# Editing a nanobody against a bacterial PqqD family protein

A glutamate stands out among the mostly uncharged side chains of one helix in the target, a bacterial PqqD family protein. That helix and a nearby strand form the site for a 118-residue nanobody. All structures and outcomes here come from a structural model, so they are plausible predictions that no experiment has checked.

Target sequence: MPEIDNKFRPISNDNILFKPLSDGAILFEPDSEVVHTLNPSAAYIWIHCDGNHTISDIITLIKKNFSEFELQPKDAVNSIIKEFQALGLVSSE

Starting nanobody: EVQLQASGGGLVQPGGSLRLSCAASGISISVLIMSWYRQAPGKQREVVATINTDGSTEYQDSVEGRFTISRDMAKNTVYLQMNSLKPEDTAVYFCNAGFAYVSGVEYWGQGTQVTVSS

In silico complex, binder last:
Amino acid sequence: MPEIDNKFRPISNDNILFKPLSDGAILFEPDSEVVHTLNPSAAYIWIHCDGNHTISDIITLIKKNFSEFELQPKDAVNSIIKEFQALGLVSSE
Amino acid sequence: EVQLQASGGGLVQPGGSLRLSCAASGISISVLIMSWYRQAPGKQREVVATINTDGSTEYQDSVEGRFTISRDMAKNTVYLQMNSLKPEDTAVYFCNAGFAYVSGVEYWGQGTQVTVSS
Repeated sequence: MPEIDNKFRPISNDNILFKPLSDGAILFEPDSEVVHTLNPSAAYIWIHCDGNHTISDIITLIKKNFSEFELQPKDAVNSIIKEFQALGLVSSE
Repeated sequence: EVQLQASGGGLVQPGGSLRLSCAASGISISVLIMSWYRQAPGKQREVVATINTDGSTEYQDSVEGRFTISRDMAKNTVYLQMNSLKPEDTAVYFCNAGFAYVSGVEYWGQGTQVTVSS
């Protein structure tokens, strides 16, 4: 089963610093001094990891705003959220 | 802590086979692009085989048809099956992992020696 749960609402960790760029964004982890680079769709997904959007909500937003870029928006959103989780950048509370 | 543990190297005659293993801990390989690299003495480290998150694979021309990269999700392990080994395959082999969408983090395993000698 995919991890797209209608109740799961990803929340970015408070200590991660976000800097928008012209074509994406940077995330900075102060404690480890690691820098992550996000493309525009990953950056867009990141800003909606605020605890107020389900995965389904985020998929809908991606379909509306990035449809020509994302041939399979559901798969892209799930993959990006899983990477954020694996890197410890988001959680679910 | 994410760790990659490479193993399975050894001494083998030309035409022989070996299987390398790269066991990951601290992260699921389902989210990783994983590669095998090799480095012969005095040479630059080079990519040999890659398996993407969707399971698609890519090979260096010199090993295509002889080497197969694969993975076992249940064991969280990536393999390199090396058949029809040649002396020029002699090198230290390393596994490598990175992400498809989020840049900035890359993991390396320790090397495992493969020696093919007549």

Numbering runs sequentially along each chain and follows no antibody scheme. In the starting model, the nanobody's CDR3 loop forms backbone hydrogen bonds to the target glutamate, Glu83, and reaches the strand at His36, Thr37 and Leu38. CDR1 meets the helix at Lys82 and Ala86.

Every edit is in the nanobody. Each candidate is made from the best design so far, called the parent, and compared with it.

## Ile27Phe

What does an aromatic ring do at this CDR1 position? Ile27Phe is predicted to be strongly deleterious. The parent's Ile27 rests against target Ala86, whereas the candidate cannot be placed reliably on the target. Phenylalanine is also hydrophobic, so its larger, flatter shape is the likelier problem.

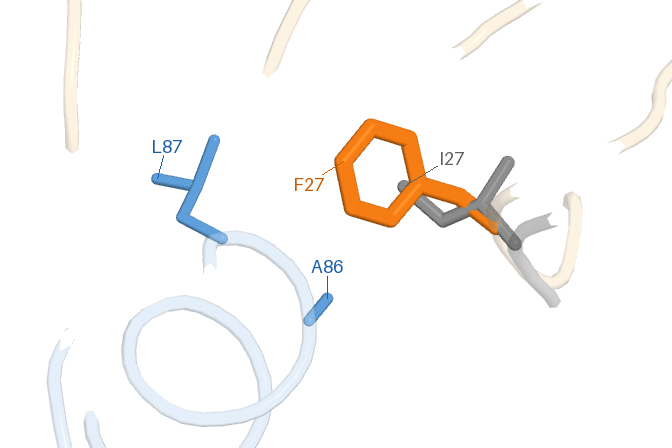
Ile27Phe beside target Ala86 and Leu87, with the old side chain in gray, the new one in orange and target residues in blue. Throughout, dashed lines are the polar contacts of just the one model drawn; the description keeps to bonds found in a majority of the models.

## Val31Lys

How does CDR1 respond to a positive charge? Val31Lys is expected to hurt badly. Val31 lies against target Lys82, probably using the hydrocarbon part of that side chain. With lysine, the model finds no dependable binding position. The longer side chain may fit poorly, and it could also bring two positive charges together.

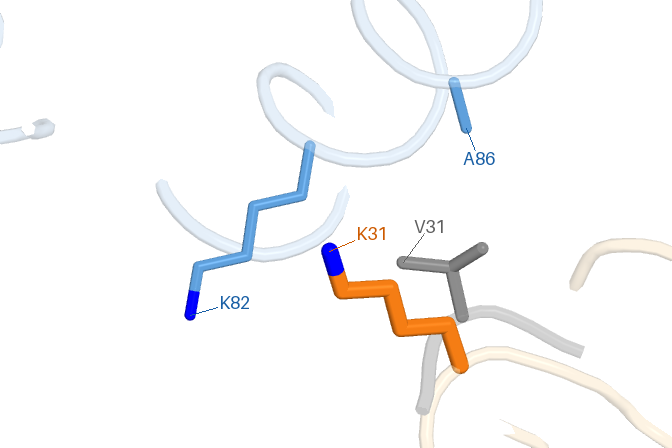
Val31Lys with target Lys82 and Ala86.

## Val31Tyr, Tyr101His and Gly104Trp

What follows from placing new rings in CDR1 and CDR3? This candidate scores far below the parent and has no trustworthy placement. The parent's Tyr101 covers target Ser79, Ile80 and Glu83, and histidine offers a smaller, more polar ring for that job. The other edits add bulk at Val31, beside target Lys82, and at Gly104, which grazes target Val34 and Val35. Any of the three could be responsible.

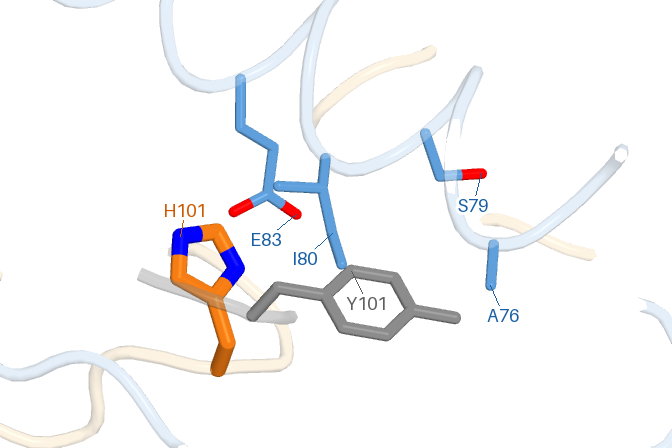
Tyr101His, laid onto the parent's pose, with target Ala76, Ser79, Ile80 and Glu83.

## Ile27Tyr and Phe99Arg

How do more polar side chains fare at these two positions? The pair is predicted to be highly deleterious. In the parent, Ile27 meets target Ala86, while Phe99 in CDR3 lies on target Glu83 and Leu87. Arginine might seem a partner for the glutamate, but it gives up a ring that suits the leucine. The modelled complex becomes uncertain, and the effects of the two edits cannot be separated.

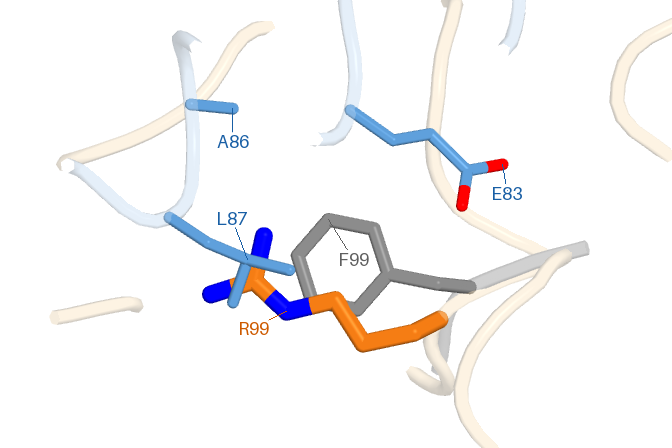
Phe99Arg, laid onto the parent's pose, with target Glu83, Ala86 and Leu87.

## Tyr101Phe and Val102Ser

What happens when one CDR3 residue loses a hydroxyl and its neighbor gains one? These edits are expected to hurt greatly, leaving the nanobody without a clear position. The parent's Val102 sits among target His36, Leu38, Phe84 and Leu87, a largely hydrophobic pocket that a small, polar serine would fill poorly. That is a plausible cause, although Tyr101's missing hydroxyl may matter too.

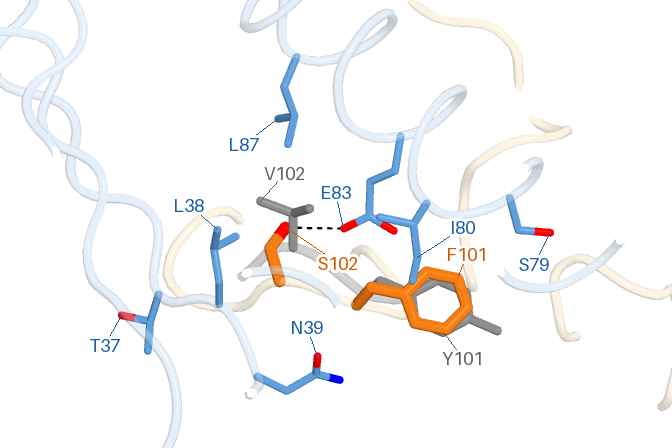
Tyr101Phe and Val102Ser with target Thr37, Leu38, Asn39, Ser79, Ile80, Glu83 and Leu87.

## Gly98Arg and Ala100Glu

What is the effect of adding opposite charges to CDR3? The pair is predicted to be beneficial, and this candidate becomes the parent.

The contacts do not explain the gain. Position 98 has no lasting contact with the target before or after. Glu100 keeps the backbone hydrogen bond that alanine makes to target Glu83, but places a like charge near it, and the nanobody's Ser103 loses its bond to target His36. Replacing a flexible glycine might steady the loop, though that is only an inference.

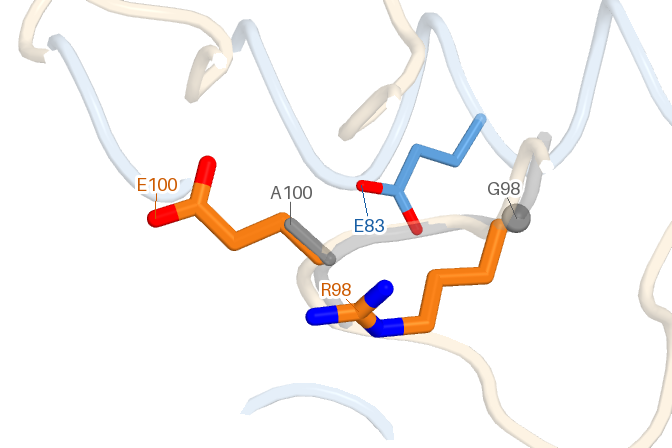
Ala100Glu and Gly98Arg with target Glu83.

## Glu100Asp, Val102Tyr and Tyr107Ser

How does this redistribution of bulk along CDR3 fare? The candidate scores well below the parent, and the model cannot settle on a complex. Tyrosine may be too large for the target pocket that holds Val102. Meanwhile, aspartate keeps a negative charge at position 100, near target Glu83 in the parent, and serine removes a ring that only brushes target Leu87.

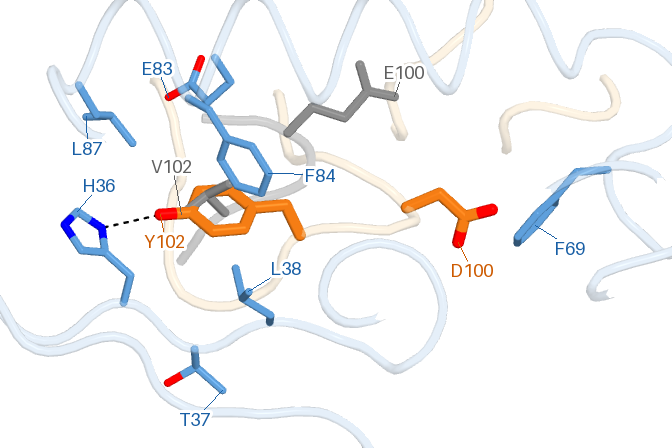
Val102Tyr and Glu100Asp with target His36, Thr37, Leu38, Phe69, Glu83, Phe84 and Leu87.

## Glu58Asp, Arg98Gly and Ser103Ala

What comes of trimming three side chains? The combination is expected to hurt. Neither position 58, in CDR2, nor position 98 holds a steady contact with the target in either design. Ala103 retains serine's backbone-to-backbone hydrogen bond with target Thr37, so the contacts leave the decline unexplained. The result is consistent with an indirect role for Arg98, without isolating it.

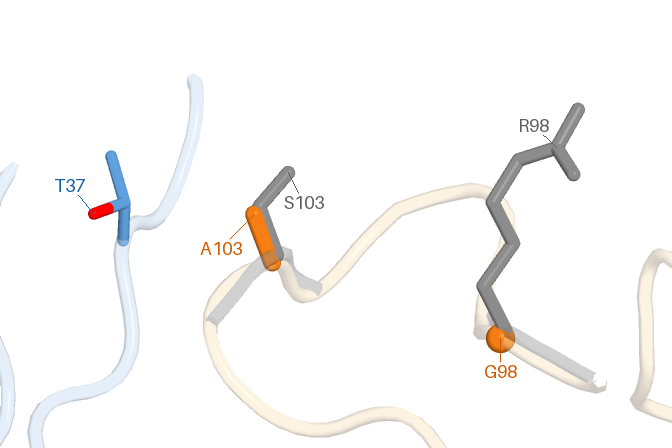
Ser103Ala and Arg98Gly with target Thr37.

## Tyr101Phe, Ser103Gln and Val105Phe

How do two phenylalanines and a glutamine affect CDR3? Together they are predicted to be severely deleterious, and no reliable arrangement emerges. The parent's Val105 rests on target Leu87, where a ring could crowd the interface. Glutamine could in principle keep Ser103's backbone bond to target Thr37. Tyr101Phe again removes a hydroxyl beside the target helix, but its own effect remains unknown.

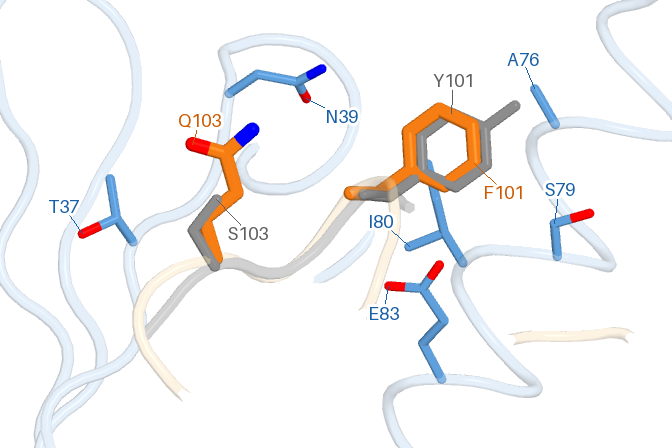
Tyr101Phe and Ser103Gln with target Thr37, Asn39, Ala76, Ser79, Ile80 and Glu83.

## Ser28Gly, Gly104Lys and Tyr107His

What results from removing one glycine and introducing another, alongside a histidine? This candidate falls far below the parent, with its placement unresolved. The original residues touch the target only lightly: Ser28 at Met1, Gly104 at Val35 and Tyr107 at Leu87. Those contacts hardly account for so large a loss. Gly104 may allow a backbone shape or close approach that both lysine and the earlier tryptophan hinder.

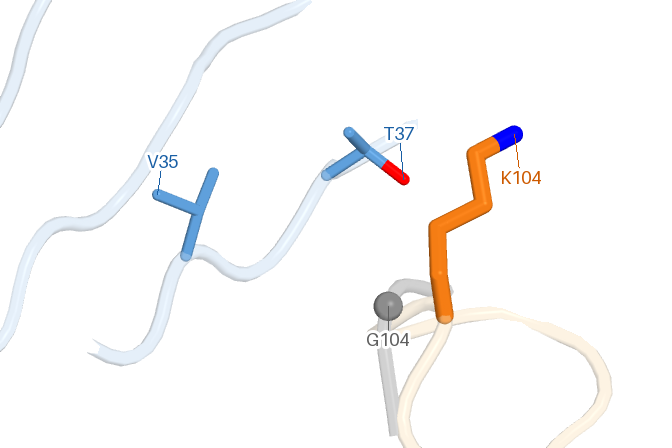
Gly104Lys with target Val35 and Thr37.

## Ser28Glu, Phe99Pro and Tyr101Gly

What do proline and glycine do in CDR3, with an acid added to CDR1? The edits are expected to be very harmful. In this parent, Phe99 covers target Glu83, Ala86 and Leu87, and Tyr101 continues along the same helix. Removing both rings strips away much of that surface and may reshape the loop, which could explain why no convincing complex forms in the model. The share due to Ser28Glu, near target Met1, is unclear.

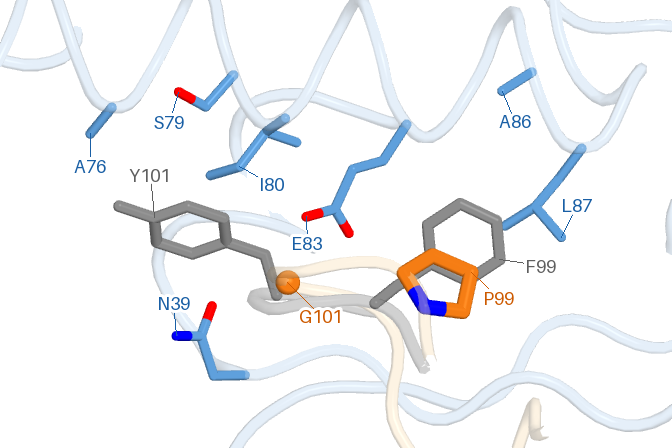
Tyr101Gly and Phe99Pro, laid onto the parent's pose, with target Asn39, Ala76, Ser79, Ile80, Glu83, Ala86 and Leu87.

## Val102Tyr and Val105Ile

What happens when both CDR3 valines grow? The candidate scores far lower than the parent and lacks a dependable docking position. Isoleucine adds just one carbon at position 105, beside target Leu87. Tyrosine brings a whole ring and a hydroxyl to the pocket lined by target His36, Leu38, Phe84 and Leu87. It is the stronger suspect, though it is not tested alone.

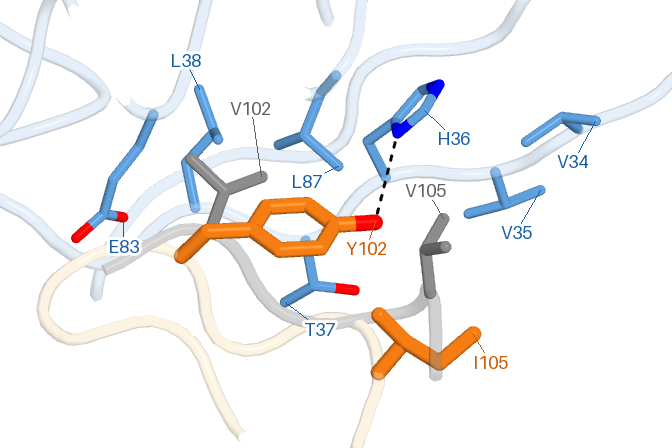
Val102Tyr and Val105Ile with target Val34, Val35, His36, Thr37, Leu38, Glu83 and Leu87.

## Ser103Tyr

How does a tyrosine fare at position 103? Ser103Tyr is expected to help, and it is carried into the new parent. The backbone-to-backbone hydrogen bond with target Thr37 persists, and the ring now lies against that threonine as well. This single edit suggests that the strand leaves room for a large side chain, which can add contact while the backbone stays paired.

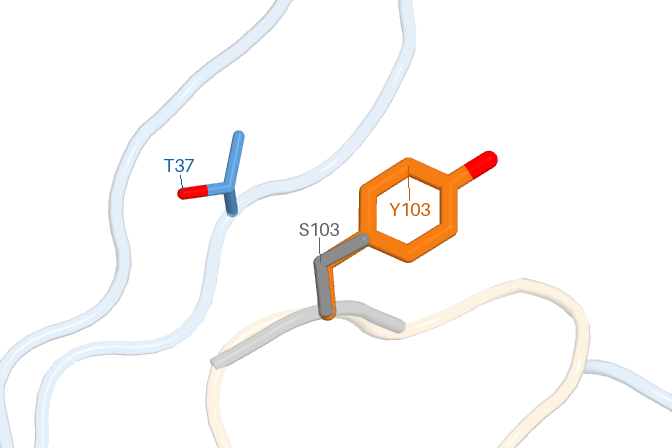
Ser103Tyr with target Thr37.

## Glu100Arg, Val102Ile and Tyr103Lys

What follows from two basic residues and an isoleucine in CDR3? The set is predicted to be beneficial, and all three edits pass into the next parent.

Arg100 keeps the backbone hydrogen bond to target Glu83 and removes the like-charge pairing, although no salt bridge appears. Ile102 retains valine's pocket contacts and backbone bond, and also presses against Glu83. Lys103 gives up the ring's contact with target Thr37 but preserves the backbone pairing. The unchanged Tyr101 now reaches target Ala76 too. Less repulsion and a fuller pocket are both reasonable explanations, but no single edit can take the credit.

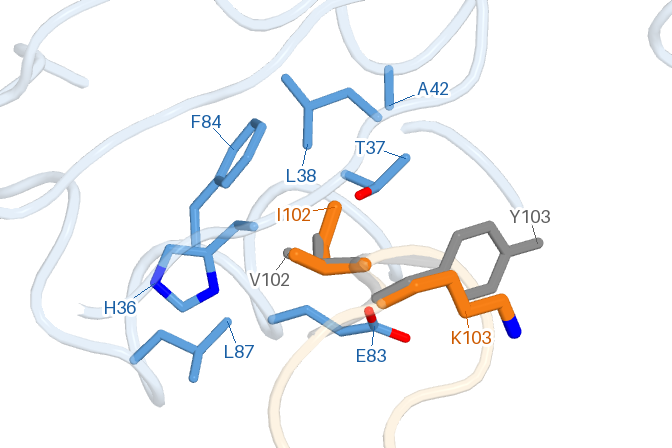
Val102Ile and Tyr103Lys with target His36, Thr37, Leu38, Ala42, Glu83, Phe84 and Leu87.

## Val31Tyr, Phe99Thr and Tyr107Met

What if CDR1 gains a ring while CDR3 loses two? This exchange is expected to hurt substantially. Tyr31 keeps the contact with target Lys82 and adds Ser79. However, Thr99 touches only target Glu83, abandoning Ala86 and Leu87, and Met107 loses tyrosine's faint contact with Leu87. Uncovering that hydrophobic patch probably contributes, and the added CDR1 contact does not rescue the candidate.

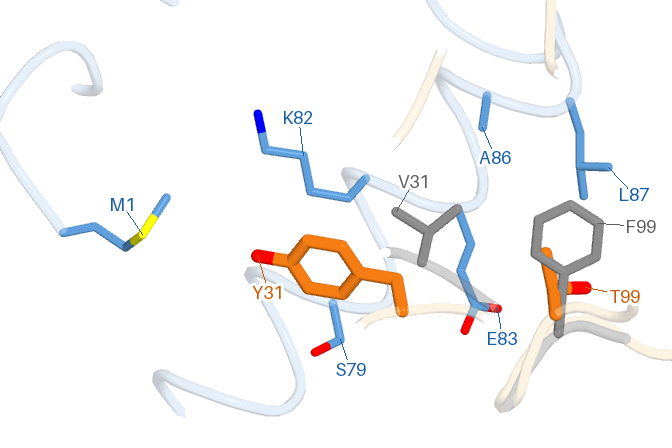
Val31Tyr and Phe99Thr with target Met1, Ser79, Lys82, Glu83, Ala86 and Leu87.

## Tyr101Asp and Tyr107Phe

How do these replacements for two CDR3 tyrosines compare with the parent? They score far below it, and the nanobody's position becomes uncertain. Aspartate cannot match Tyr101's coverage of target Ala76, Ser79, Ile80 and Glu83, and it would put a negative charge near the glutamate. This seems more consequential than removing a hydroxyl from Tyr107, which only skims target Leu87.

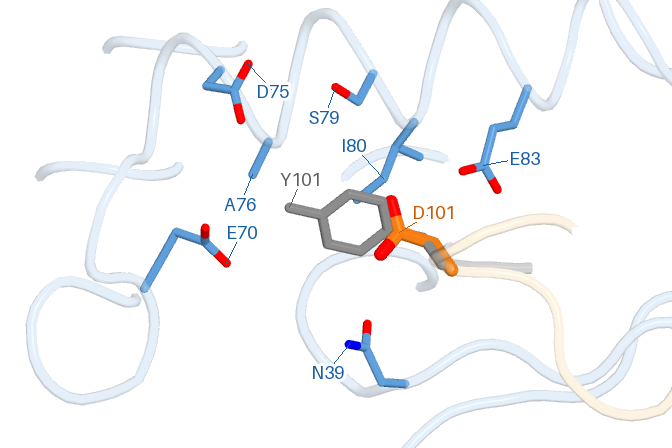
Tyr101Asp, laid onto the parent's pose, with target Asn39, Glu70, Asp75, Ala76, Ser79, Ile80 and Glu83.

## Arg100Tyr, Tyr101Lys and Val105Phe

What comes of swapping the order of a basic and an aromatic residue while enlarging position 105? The combination is predicted to be strongly deleterious. The nanobody adopts a different pose, in which Tyr100 has no steady target contact. Lys101 leaves the helix for a salt bridge with target Asp14, and Phe105 meets target Pro20 in place of Leu87. These new contacts apparently cannot make up for the lost ones around target Glu83.

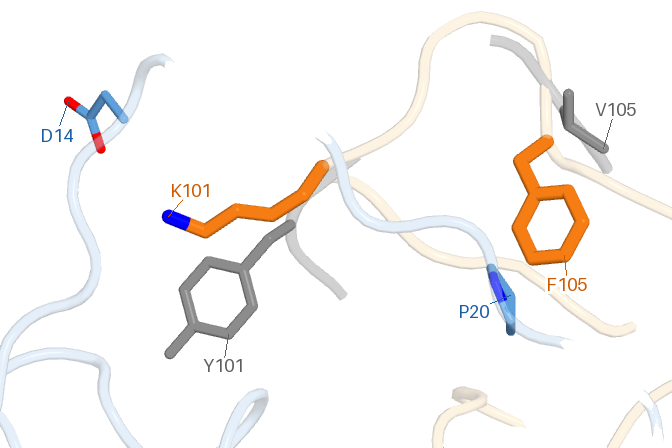
Tyr101Lys and Val105Phe with target Asp14 and Pro20, with the parent laid onto the new pose.

## Ile27Val

What does removing one carbon do at this CDR1 position? Ile27Val is predicted to be neutral, so the parent stays. Valine touches target Ala86 just as isoleucine does. Set beside the phenylalanine and tyrosine candidates, this suggests that a compact, branched side chain suits the spot.

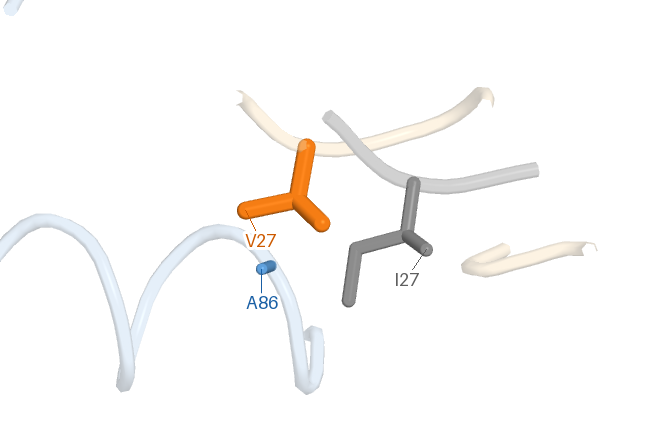
Ile27Val with target Ala86.

## The resulting design

The best design overall comes from the Glu100Arg, Val102Ile and Tyr103Lys candidate. Relative to the start, it carries Gly98Arg, Ala100Arg, Val102Ile and Ser103Lys. It scores far above the starting nanobody, although its predicted interface is only moderately confident.

Final sequence: EVQLQASGGGLVQPGGSLRLSCAASGISISVLIMSWYRQAPGKQREVVATINTDGSTEYQDSVEGRFTISRDMAKNTVYLQMNSLKPEDTAVYFCNARFRYIKGVEYWGQGTQVTVSS

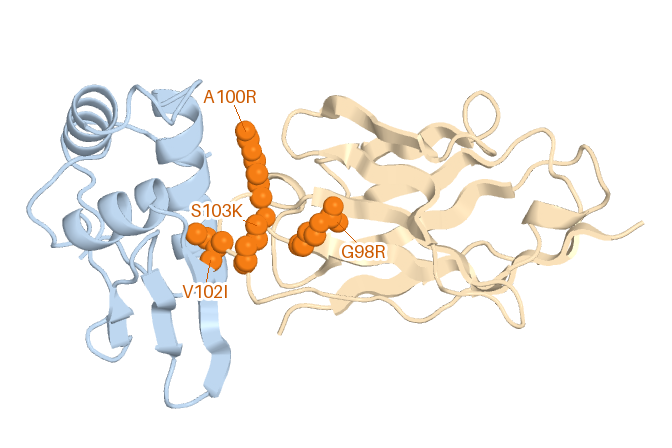
The whole final complex, with the target in pale blue, the nanobody in pale orange and side chains that differ from the start as orange spheres.

## What this target wants from a binder

The predictions favor a CDR3 that bridges the target's helix and strand, with backbone hydrogen bonds from binder positions 100 to 102 to target Glu83, and from position 103 to target Thr37.

They favor aromatic cover for the helix, with binder Phe99 over target Ala86 and Leu87, and binder Tyr101 along Ala76, Ser79 and Ile80. Every candidate replacing either ring scores far lower, though always with other edits present. Binder position 102 suits valine or isoleucine in the pocket formed by target His36, Leu38, Phe84 and Leu87.

Binder positions 100 and 103 allow more variety. The best design has arginine and lysine there, and tyrosine at 103 is predicted to help relative to serine. Arg98 is worth keeping, although its role is unexplained.

At the binder's edges, the predictions favor isoleucine or valine at 27, valine at 31 and 105, and glycine at 104. They argue against rings at 27, lysine at 31, and serine or tyrosine at 102, and against giving up hydrophobic cover on the target helix for a possible charge pair.